The binder covers a surface of the target made mostly of loops, where exposed tryptophans and other nonpolar side chains lie among positively charged lysines and an arginine. The target is an MmcQ/YjbR family DNA-binding protein from Pseudoramibacter alactolyticus. Every structure here is predicted, and every verdict on binding is computed from those predictions, not measured.

Target sequence: MKDLRRQVEVWLAAENGDAPEYLWAKFPNHAVFRRKDNRKWYALVAEVPREKLGLAEKAPVPVLVVKCEPFLKDLLLEMPGYRPAYHMNKEHWITVLLDGSVPFEKIVEHLAMSRELAGGKK

Starting design, a 65-residue minibinder: QPPRRGMRRIRAFGREIWIDAEGEPDEESIETLRELKKDDAFWDWIEDPDNPDADEVLAALMFLQ

This is the structural model for those sequences.
């Protein structure tokens, strides 16, 4: 399926029972996923103009923004399909393009790791 | 100063942020948020698990260009 955003949302619902939250009337397609136990955000799904991601084109692209270990983040930023975090903390978050450049099985790994990294402290 | 009409004040890392009913910051608050994003200590404040105000501030960040 070419609609990776839908695949992500279906997977999150099936795996964790997590549903998208839509917090902005002006950005009706921006969806936040948070852990139910600690309410921490672990994923943002949005439609972002490519130019705001430092890409040459202006057409919007769906993206996934997730928490990521800084060491792994630095490695991933050298690969196609990864950009610095959109709006979130660039030290601990990364943007993943949902345009097919990153395979779905890898996206799932990023989601699972992000949810774990958003683990609550006391 | 009296409250801005239709706006409410929230505190973000010791700074005043004014947001409307949709959570959209006014122009002055947008500039304050841009400054805060550059400050590593602000992000430590955001990531504090005991911080009940982080959600509203994070939501306001999405209105930045």
């Amino acid at each position: 399926m070419k609609d990776l955003r839908r695949q992500v949302e279906v997977w999150l619902a099936a795996e964790n029972g997590d549903a998208p939250e839509y917090l902005w009337a002006k950005f009706p397609n921006h969806a936040v996923f948070r852990r139910k136990d600690n309410r921490k955000w672990y994923a943002l799904v949005a439609e972002v103009p490519r130019e705001k991601l430092g890409l040459a084109e202006k057409a919007p692209v769906p993206v996934l923004v997730v928490k990521c270990e800084p060491f792994l983040k630095d490695l991933l930023l050298e690969m196609p399909g990864y950009r610095p975090a959109y709006h979130m903390n660039k030290e601990h978050w990364i943007t993943v393009l949902l345009d097919g450049s990153v395979p779905f099985e890898k996206i799932v790994e990023h989601l699972a790791m992000s949810r774990e990294l958003a683990g609550g402290k006391k | 100063q009296p409250p801005r009409r239709g706006m409410r004040r929230i505190r973000a890392f010791g700074r005043e942020i004014w947001i409307d009913a949709e959570g959209e910051p006014d122009e002055e608050s947008i500039e304050t948020l841009r400054e805060l994003k550059k400050d590593d200590a602000f992000w430590d404040w955001i990531e504090d698990p005991d911080n009940p105000d982080a959600d509203e501030v994070l939501a306001a960040l999405m209105f930045l260009q």

The binder's third helix lays Leu58, Ala59, Met62 and Phe63 against the patch around the target's Trp24, Trp41 and His87, while its second helix sets Trp43 against the target's Met88 and Asn89. The binder's Glu24, Glu47 and Asp55 form salt bridges with the target's Lys26, Lys67 and Arg34, respectively. Each step makes substitutions in the parent, meaning the best design so far, and is judged against it.

## Step 1: Asp55Gln, Ala59Phe and Met62Ile

With Asp55Gln, Ala59Phe and Met62Ile in its third helix, the binder is far less likely to bind, by the model. In the parent, Asp55 pairs with the target's Arg34, Ala59 rests on the target's Trp24, and Met62 lies against the target's Trp24, Leu44 and His87. The variant cannot be placed reliably, so its contacts are unknown. Lost charge, added bulk or branching could each be responsible.

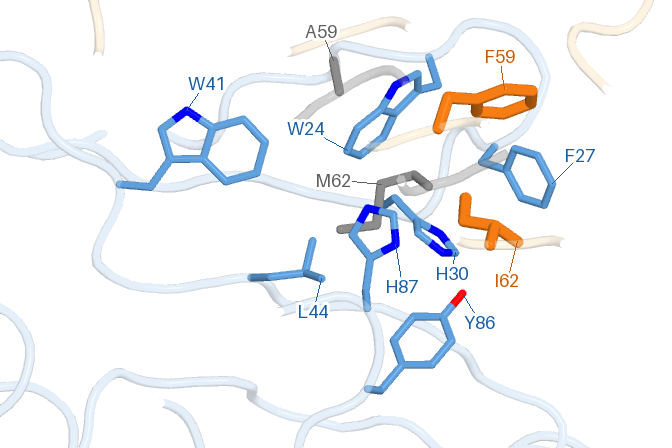
Met62Ile and Ala59Phe near the target's Trp24, Trp41 and His87, with old side chains in gray, new ones in orange and target residues in blue. Only one of the repeated predictions is pictured each time, with dashes for its possible hydrogen bonds; the text counts only contacts that most of the models share.

## Step 2: Glu22Tyr and Trp43Gln

Glu22Tyr and Trp43Gln together make predicted binding much less likely. The binder's Glu22, in a loop, only grazes the target's Ala25, whereas Trp43 leans on the target's Met88 and Asn89. Glutamine cannot supply the broad face of an indole ring, which is a plausible cost, but no dependable complex emerges and the two effects cannot be separated.

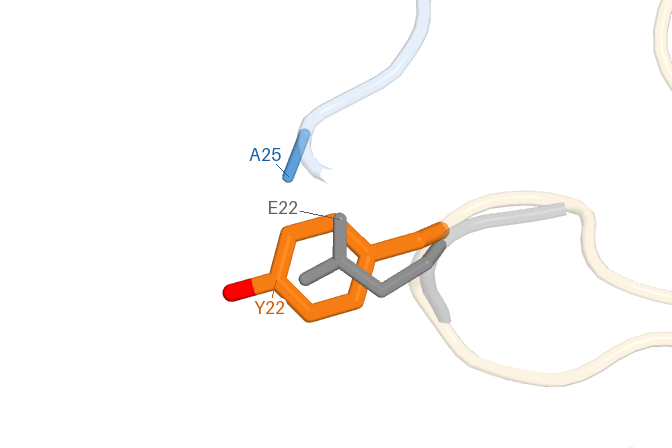
Glu22Tyr beside the target's Ala25, with the variant laid onto the parent's pose.

## Step 3: Trp43Ser and Phe63Trp

The model rates Trp43Ser with Phe63Trp as less likely to bind. Serine removes the ring that meets the target's Met88 and Asn89, while tryptophan enlarges a third-helix ring already seated against the target's Trp24, Lys26 and Phe27. Either might spoil the fit, though the variant's placement is too uncertain to tell.

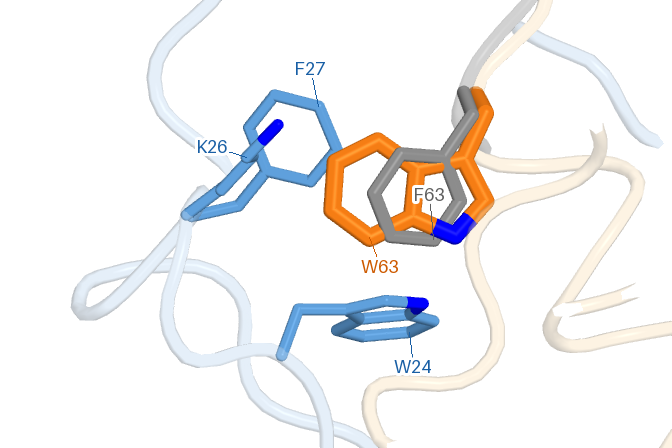
Phe63Trp overlaid on the parent's pose, near the target's Trp24, Lys26 and Phe27.

## Step 4: Glu47Gln, Leu58Phe and Ala59Pro

After Glu47Gln, Leu58Phe and Ala59Pro, the computed chance of binding falls steeply. The parent's Glu47 pairs with the target's Lys67, Leu58 fits against the target's Trp41 and Met88, and Ala59 makes a backbone hydrogen bond to the target's Trp24. Proline lacks an amide hydrogen and tends to kink helices, so it is a natural suspect, but there is no trustworthy structure to check.

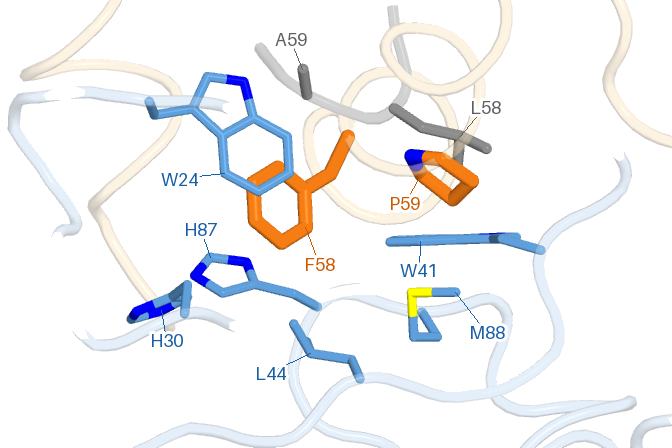
Leu58Phe and Ala59Pro with the target's Trp24, Trp41 and Met88.

## Step 5: Met62Thr

Met62Thr alone leaves the design far less likely to bind, according to the model. The binder's long, nonpolar methionine reaches the target's Trp24, Leu44 and His87, and with threonine no clear binding mode remains. Threonine is short, polar and branched next to the backbone, so it probably underfills this site and may also weaken the helix.

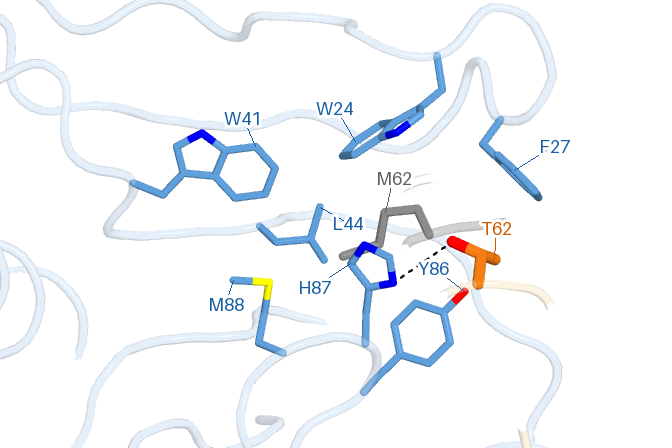
Met62Thr among the target's Trp24, Leu44, Tyr86 and His87.

## Step 6: Glu47Gln and Phe63Trp

Combining Glu47Gln with Phe63Trp makes binding much less likely in the prediction, and the starting design stays the parent. Glutamine keeps glutamate's length but lacks the charge that attracts the target's Lys67. Tryptophan may crowd the target's Trp24 and Phe27. The new contacts are unresolved, and neither substitution is tested alone.

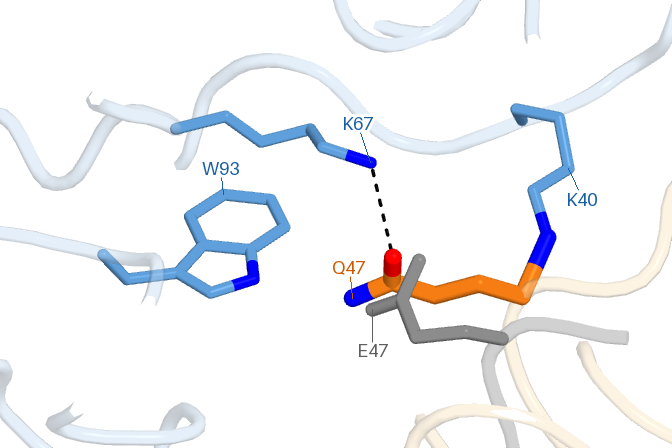
Glu47Gln near the target's Lys40, Lys67 and Trp93.

## Step 7: Met62Phe

Met62Phe alone gives a design that is more likely to bind, by the model. The binder's Phe62 keeps methionine's contacts with the target's Trp24, Leu44 and His87, and also reaches the target's His30, Trp41, Tyr86 and Met88. A broad, rigid ring seems to fill this largely aromatic pocket more completely, enough to outweigh the loss of a backbone hydrogen bond from the binder's Leu64 to the target's His87. This variant becomes the parent.

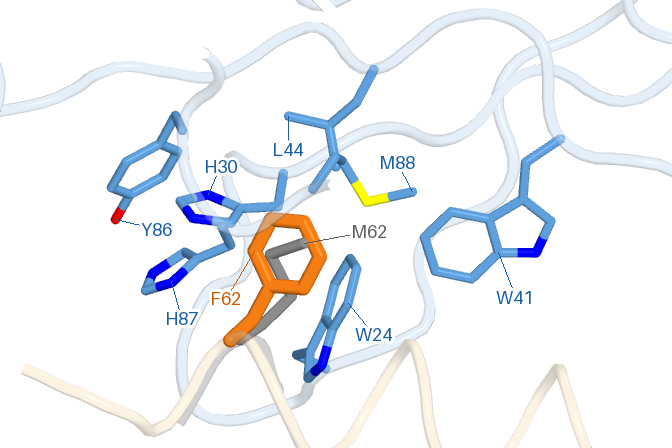
Met62Phe among the target's Trp24, His30, Trp41, Leu44, Tyr86, His87 and Met88.

## Step 8: Asp55Trp

Asp55Trp sharply lowers the modelled likelihood of binding. The parent's Asp55 forms a salt bridge with the target's Arg34 and a hydrogen bond with the target's Trp41. Tryptophan offers neither a negative charge nor a side-chain oxygen, and the variant finds no settled position. This spot appears to call for a small acidic group, despite the aromatic neighbor.

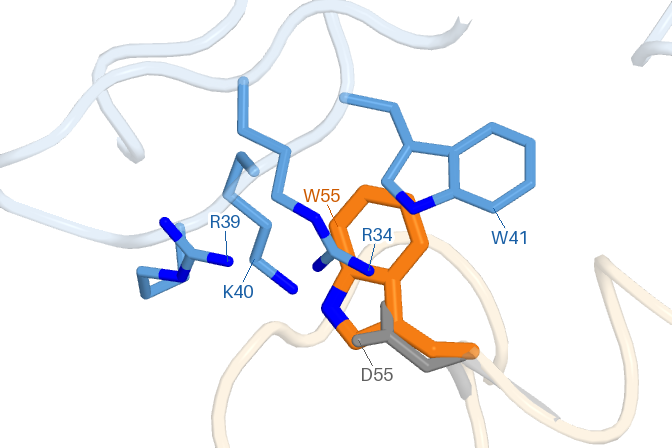
Asp55Trp laid onto the parent's pose, near the target's Arg34, Lys40 and Trp41.

## Step 9: Trp43Ser and Phe62Val

A binder carrying Trp43Ser and Phe62Val is predicted to be far less likely to bind. Both substitutions remove rings, one from the target's Met88 and Asn89 and the other from the pocket beside the target's Trp24 and Tyr86. Poorer packing is a reasonable inference, although the model cannot say where this variant sits.

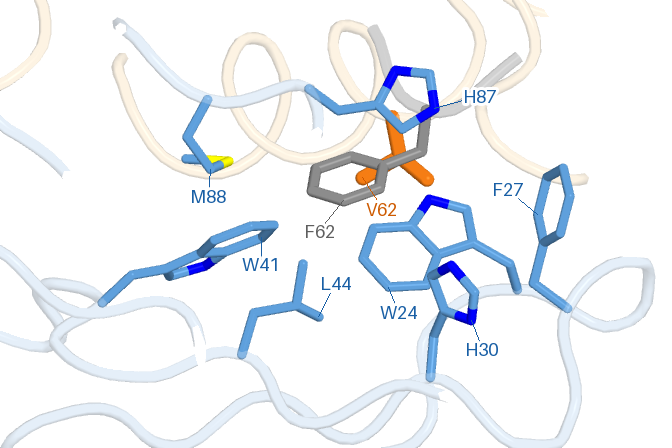
Phe62Val with the target's Trp24, Leu44, His87 and Met88.

## Step 10: Ala59Phe and Phe62Ala

Ala59Phe with Phe62Ala is much less likely to bind in the model's estimate. The pair effectively moves a phenyl ring one turn back along the binder's helix, from the pocket to a position resting on the target's Trp24. No convincing complex results. A ring at 59 apparently cannot stand in for one at 62, and it may cause trouble of its own.

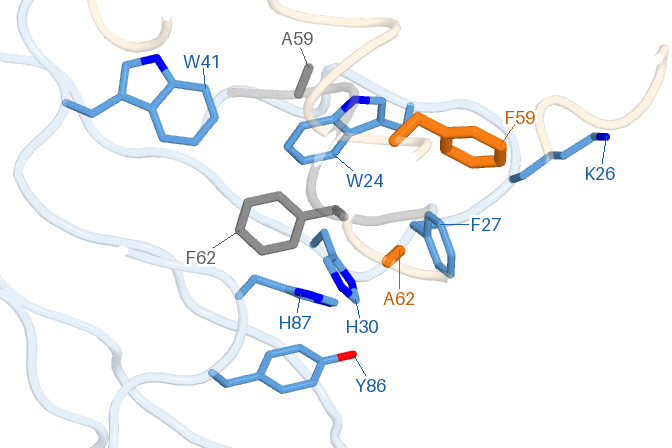
Phe62Ala and Ala59Phe near the target's Trp24, Trp41, Tyr86 and His87.

## Step 11: Trp43Ser and Glu47Gln

Trp43Ser and Glu47Gln, both in the second helix, greatly reduce the predicted chance of binding. In the parent, these residues tie that helix to the target's Met88, Asn89 and Lys67. The variant has no reliable placement even with the third helix unchanged, which suggests that the second helix matters too.

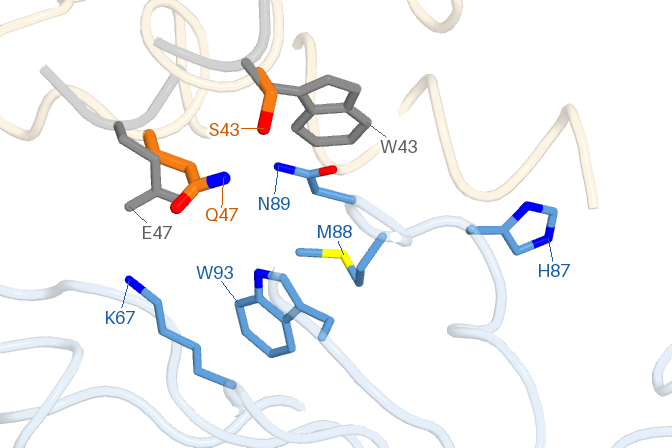
Glu47Gln and Trp43Ser overlaid on the parent's pose, with the target's Lys67, Met88 and Asn89.

## Step 12: Glu22Tyr

On its own, Glu22Tyr makes the design far less likely to bind, by the model. The parent's Glu22 merely brushes the target's Ala25 and Lys26, and the tyrosine's position is uncertain, so the contacts do not explain the drop. The result does warn against blaming step 2 entirely on Trp43Gln.

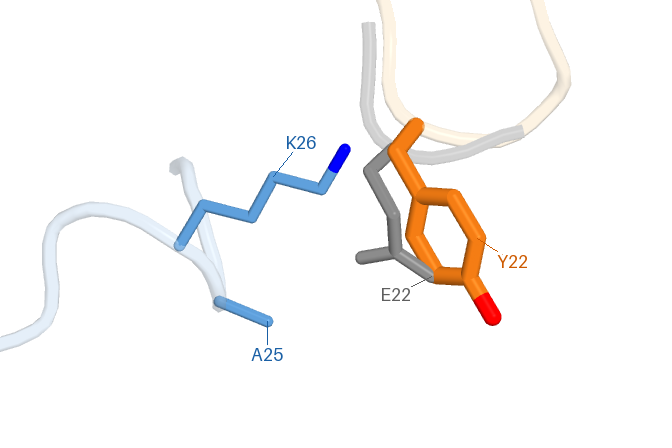
Glu22Tyr next to the target's Ala25 and Lys26.

## Step 13: Glu47Asn

With Glu47Asn, modelled binding becomes much less likely. Asparagine is neutral and shorter than glutamate, so it cannot keep the salt bridge to the target's Lys67, and no well-defined interface takes shape. This single substitution shows that the prediction is sensitive to binder position 47, though it does not distinguish charge from reach.

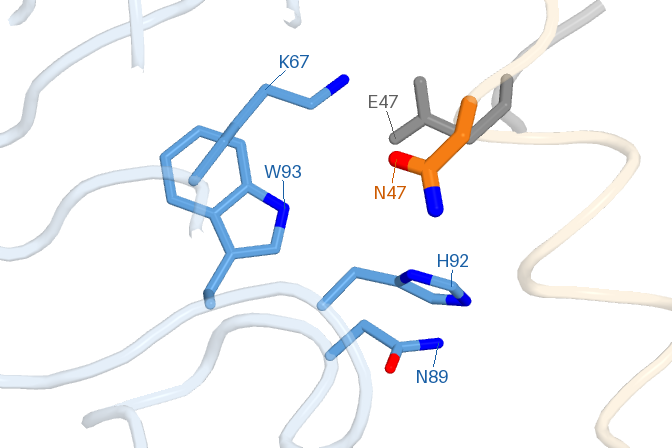
Glu47Asn near the target's Lys67, Asn89, His92 and Trp93.

## Step 14: Arg11Thr, Asp55Gln and Phe62Ala

The model finds the combination of Arg11Thr, Asp55Gln and Phe62Ala far less likely to bind. Arg11, in the binder's first strand, has no lasting contact with the target. The other substitutions remove the charge facing the target's Arg34 and the ring in the aromatic pocket. They are the likelier causes, but the variant's own contacts cannot be read.

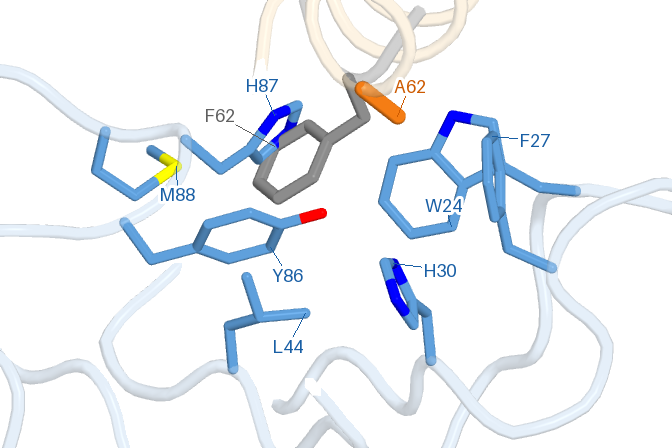
Phe62Ala among the target's Trp24, Leu44, Tyr86 and His87.

## Step 15: Phe62Asn

Phe62Asn brings a large fall in the computed likelihood of binding. The parent's ring lies against the target's Trp24, Leu44, Tyr86 and their neighbors, while the variant cannot be positioned with confidence. A small polar amide would probably leave space unfilled and be costly to bury, a reading that also fits threonine in step 5.

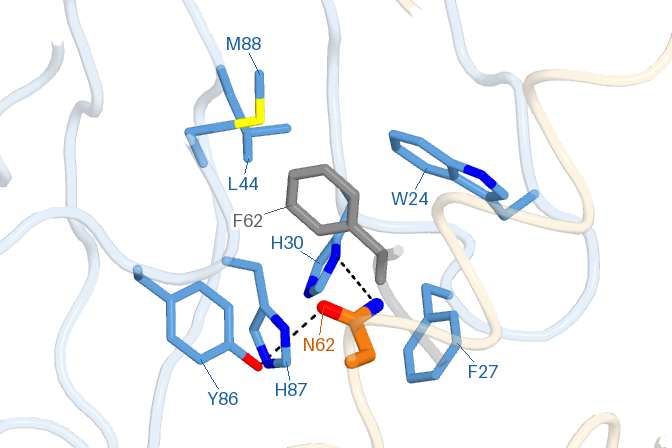
Phe62Asn with the target's Trp24, His30, Leu44 and Tyr86.

## Step 16: Ile30Ala and Ala59Leu

Ile30Ala and Ala59Leu together make predicted binding more likely. The binder's Leu59 keeps alanine's packing and backbone hydrogen bond with the target's Trp24, and extends to the target's Leu23 and Trp41, while the binder's Phe62 gives up its contact with that Trp41. Position 30, in the first helix, has no persistent target contact before or after.

The wider nonpolar packing of leucine is the likelier explanation, although an effect of Ala30 on the binder's fold cannot be excluded. Both substitutions are carried forward.

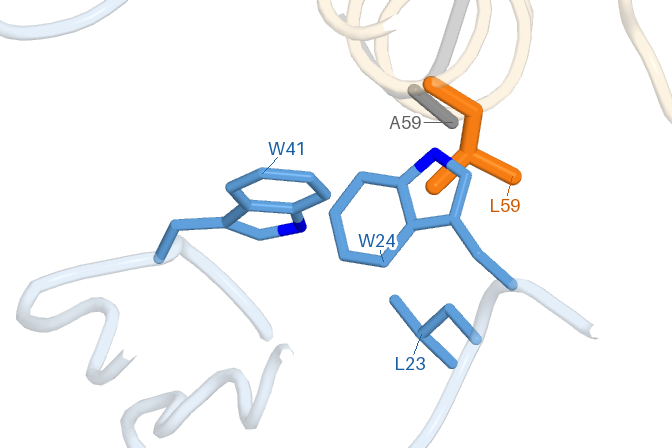
Ala59Leu with the target's Leu23, Trp24 and Trp41.

## Step 17: Glu22Asn, Asp48Glu and Glu56Thr

With Glu22Asn, Asp48Glu and Glu56Thr, the design is more likely to bind, as the model sees it. The binder's Asn22 settles against the target's Lys26, which glutamate only skims. In the loop after the second helix, Glu48 keeps the backbone hydrogen bond to the target's Lys40, an interaction that needs no particular side chain. Position 56, in the third helix, makes no consistent contact in either form.

The visible change is at 22, but the gain belongs to the set, and all three substitutions enter the parent.

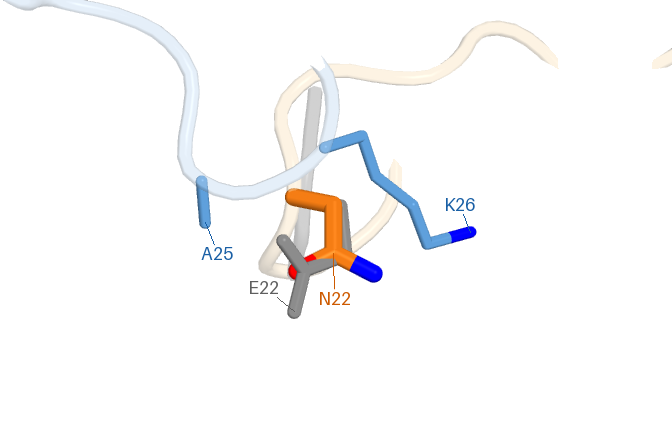
Glu22Asn beside the target's Ala25 and Lys26.

## Step 18: Asn22Ser and Asp55Phe

Asn22Ser with Asp55Phe is expected to be far less likely to bind. Serine shortens the side chain that meets the target's Lys26, and phenylalanine cannot reproduce aspartate's polar bonds to the target's Arg34 and Trp41. The new interface is undetermined, but the resemblance to Asp55Trp points toward position 55 without clearing the serine.

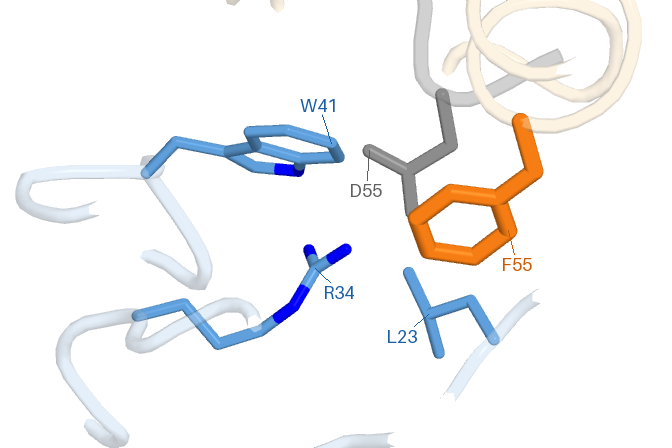
Asp55Phe near the target's Leu23, Arg34 and Trp41.

## Step 19: Asn22Lys, Trp43His and Asp44Ser

Asn22Lys, Trp43His and Asp44Ser leave the binder much less likely to bind, by the model, so the parent is kept. Lys22 loses the contact with the target's Lys26, perhaps through charge repulsion. The smaller ring of His43 still meets the target's Asn89 but no longer its Met88, and neither Asp44 nor Ser44 steadily engages the target.

Farther away, the binder's Lys37 loses its packing and hydrogen bond with the target's His87, and is no longer near the like charge of the target's Lys90. This edge of the interface seems to loosen, though no single substitution can be blamed.

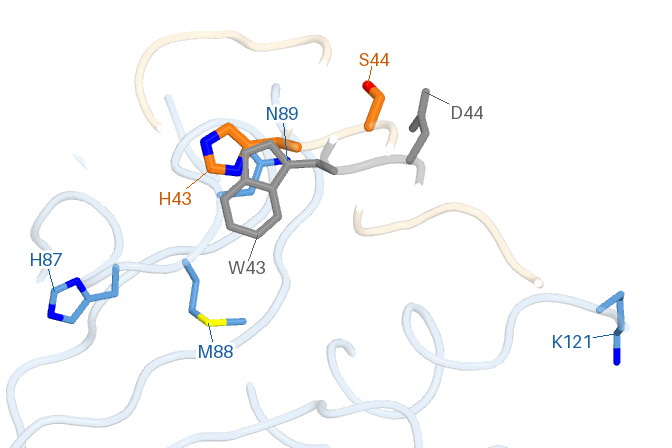
Trp43His and Asp44Ser with the target's His87, Met88, Asn89 and Lys121.

## The final design

The best design comes from step 17 and is far more likely to bind than the starting design, by the model. It carries Glu22Asn, Ile30Ala, Asp48Glu, Glu56Thr, Ala59Leu and Met62Phe.

Final sequence: QPPRRGMRRIRAFGREIWIDANGEPDEESAETLRELKKDDAFWDWIEEPDNPDADTVLLALFFLQ

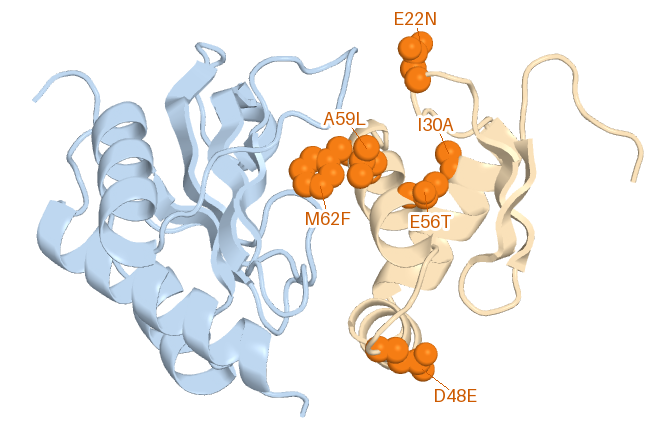
The whole final complex, with the target in pale blue, the binder in pale orange and side chains that differ from the start as orange spheres.

## What this target wants

The predictions favor a nonpolar helical face, made of binder Leu58, Leu59, Phe62 and Phe63, over the patch around the target's Trp24 and Trp41. The clearest evidence is at 62, where phenylalanine outdoes methionine and small polar side chains fare badly. Leucine is favored at 59, while phenylalanine and proline appear there only in losing designs, though none is tested alone. Larger rings at 58 and 63 likewise occur only in losing combinations.

Around this core, the model prefers acids facing the target's positive charges, particularly Asp55 opposite Arg34 and Glu47 opposite Lys67. The best design also keeps Trp43 on the target's Met88 and Asn89, Lys37 on its His87, and Asn22 and Glu24 by its Lys26. The predictions argue against shrinking residue 62, putting an aromatic ring at 55, neutralizing 47 or placing tyrosine at 22, and, less directly, against trading Trp43 for anything smaller.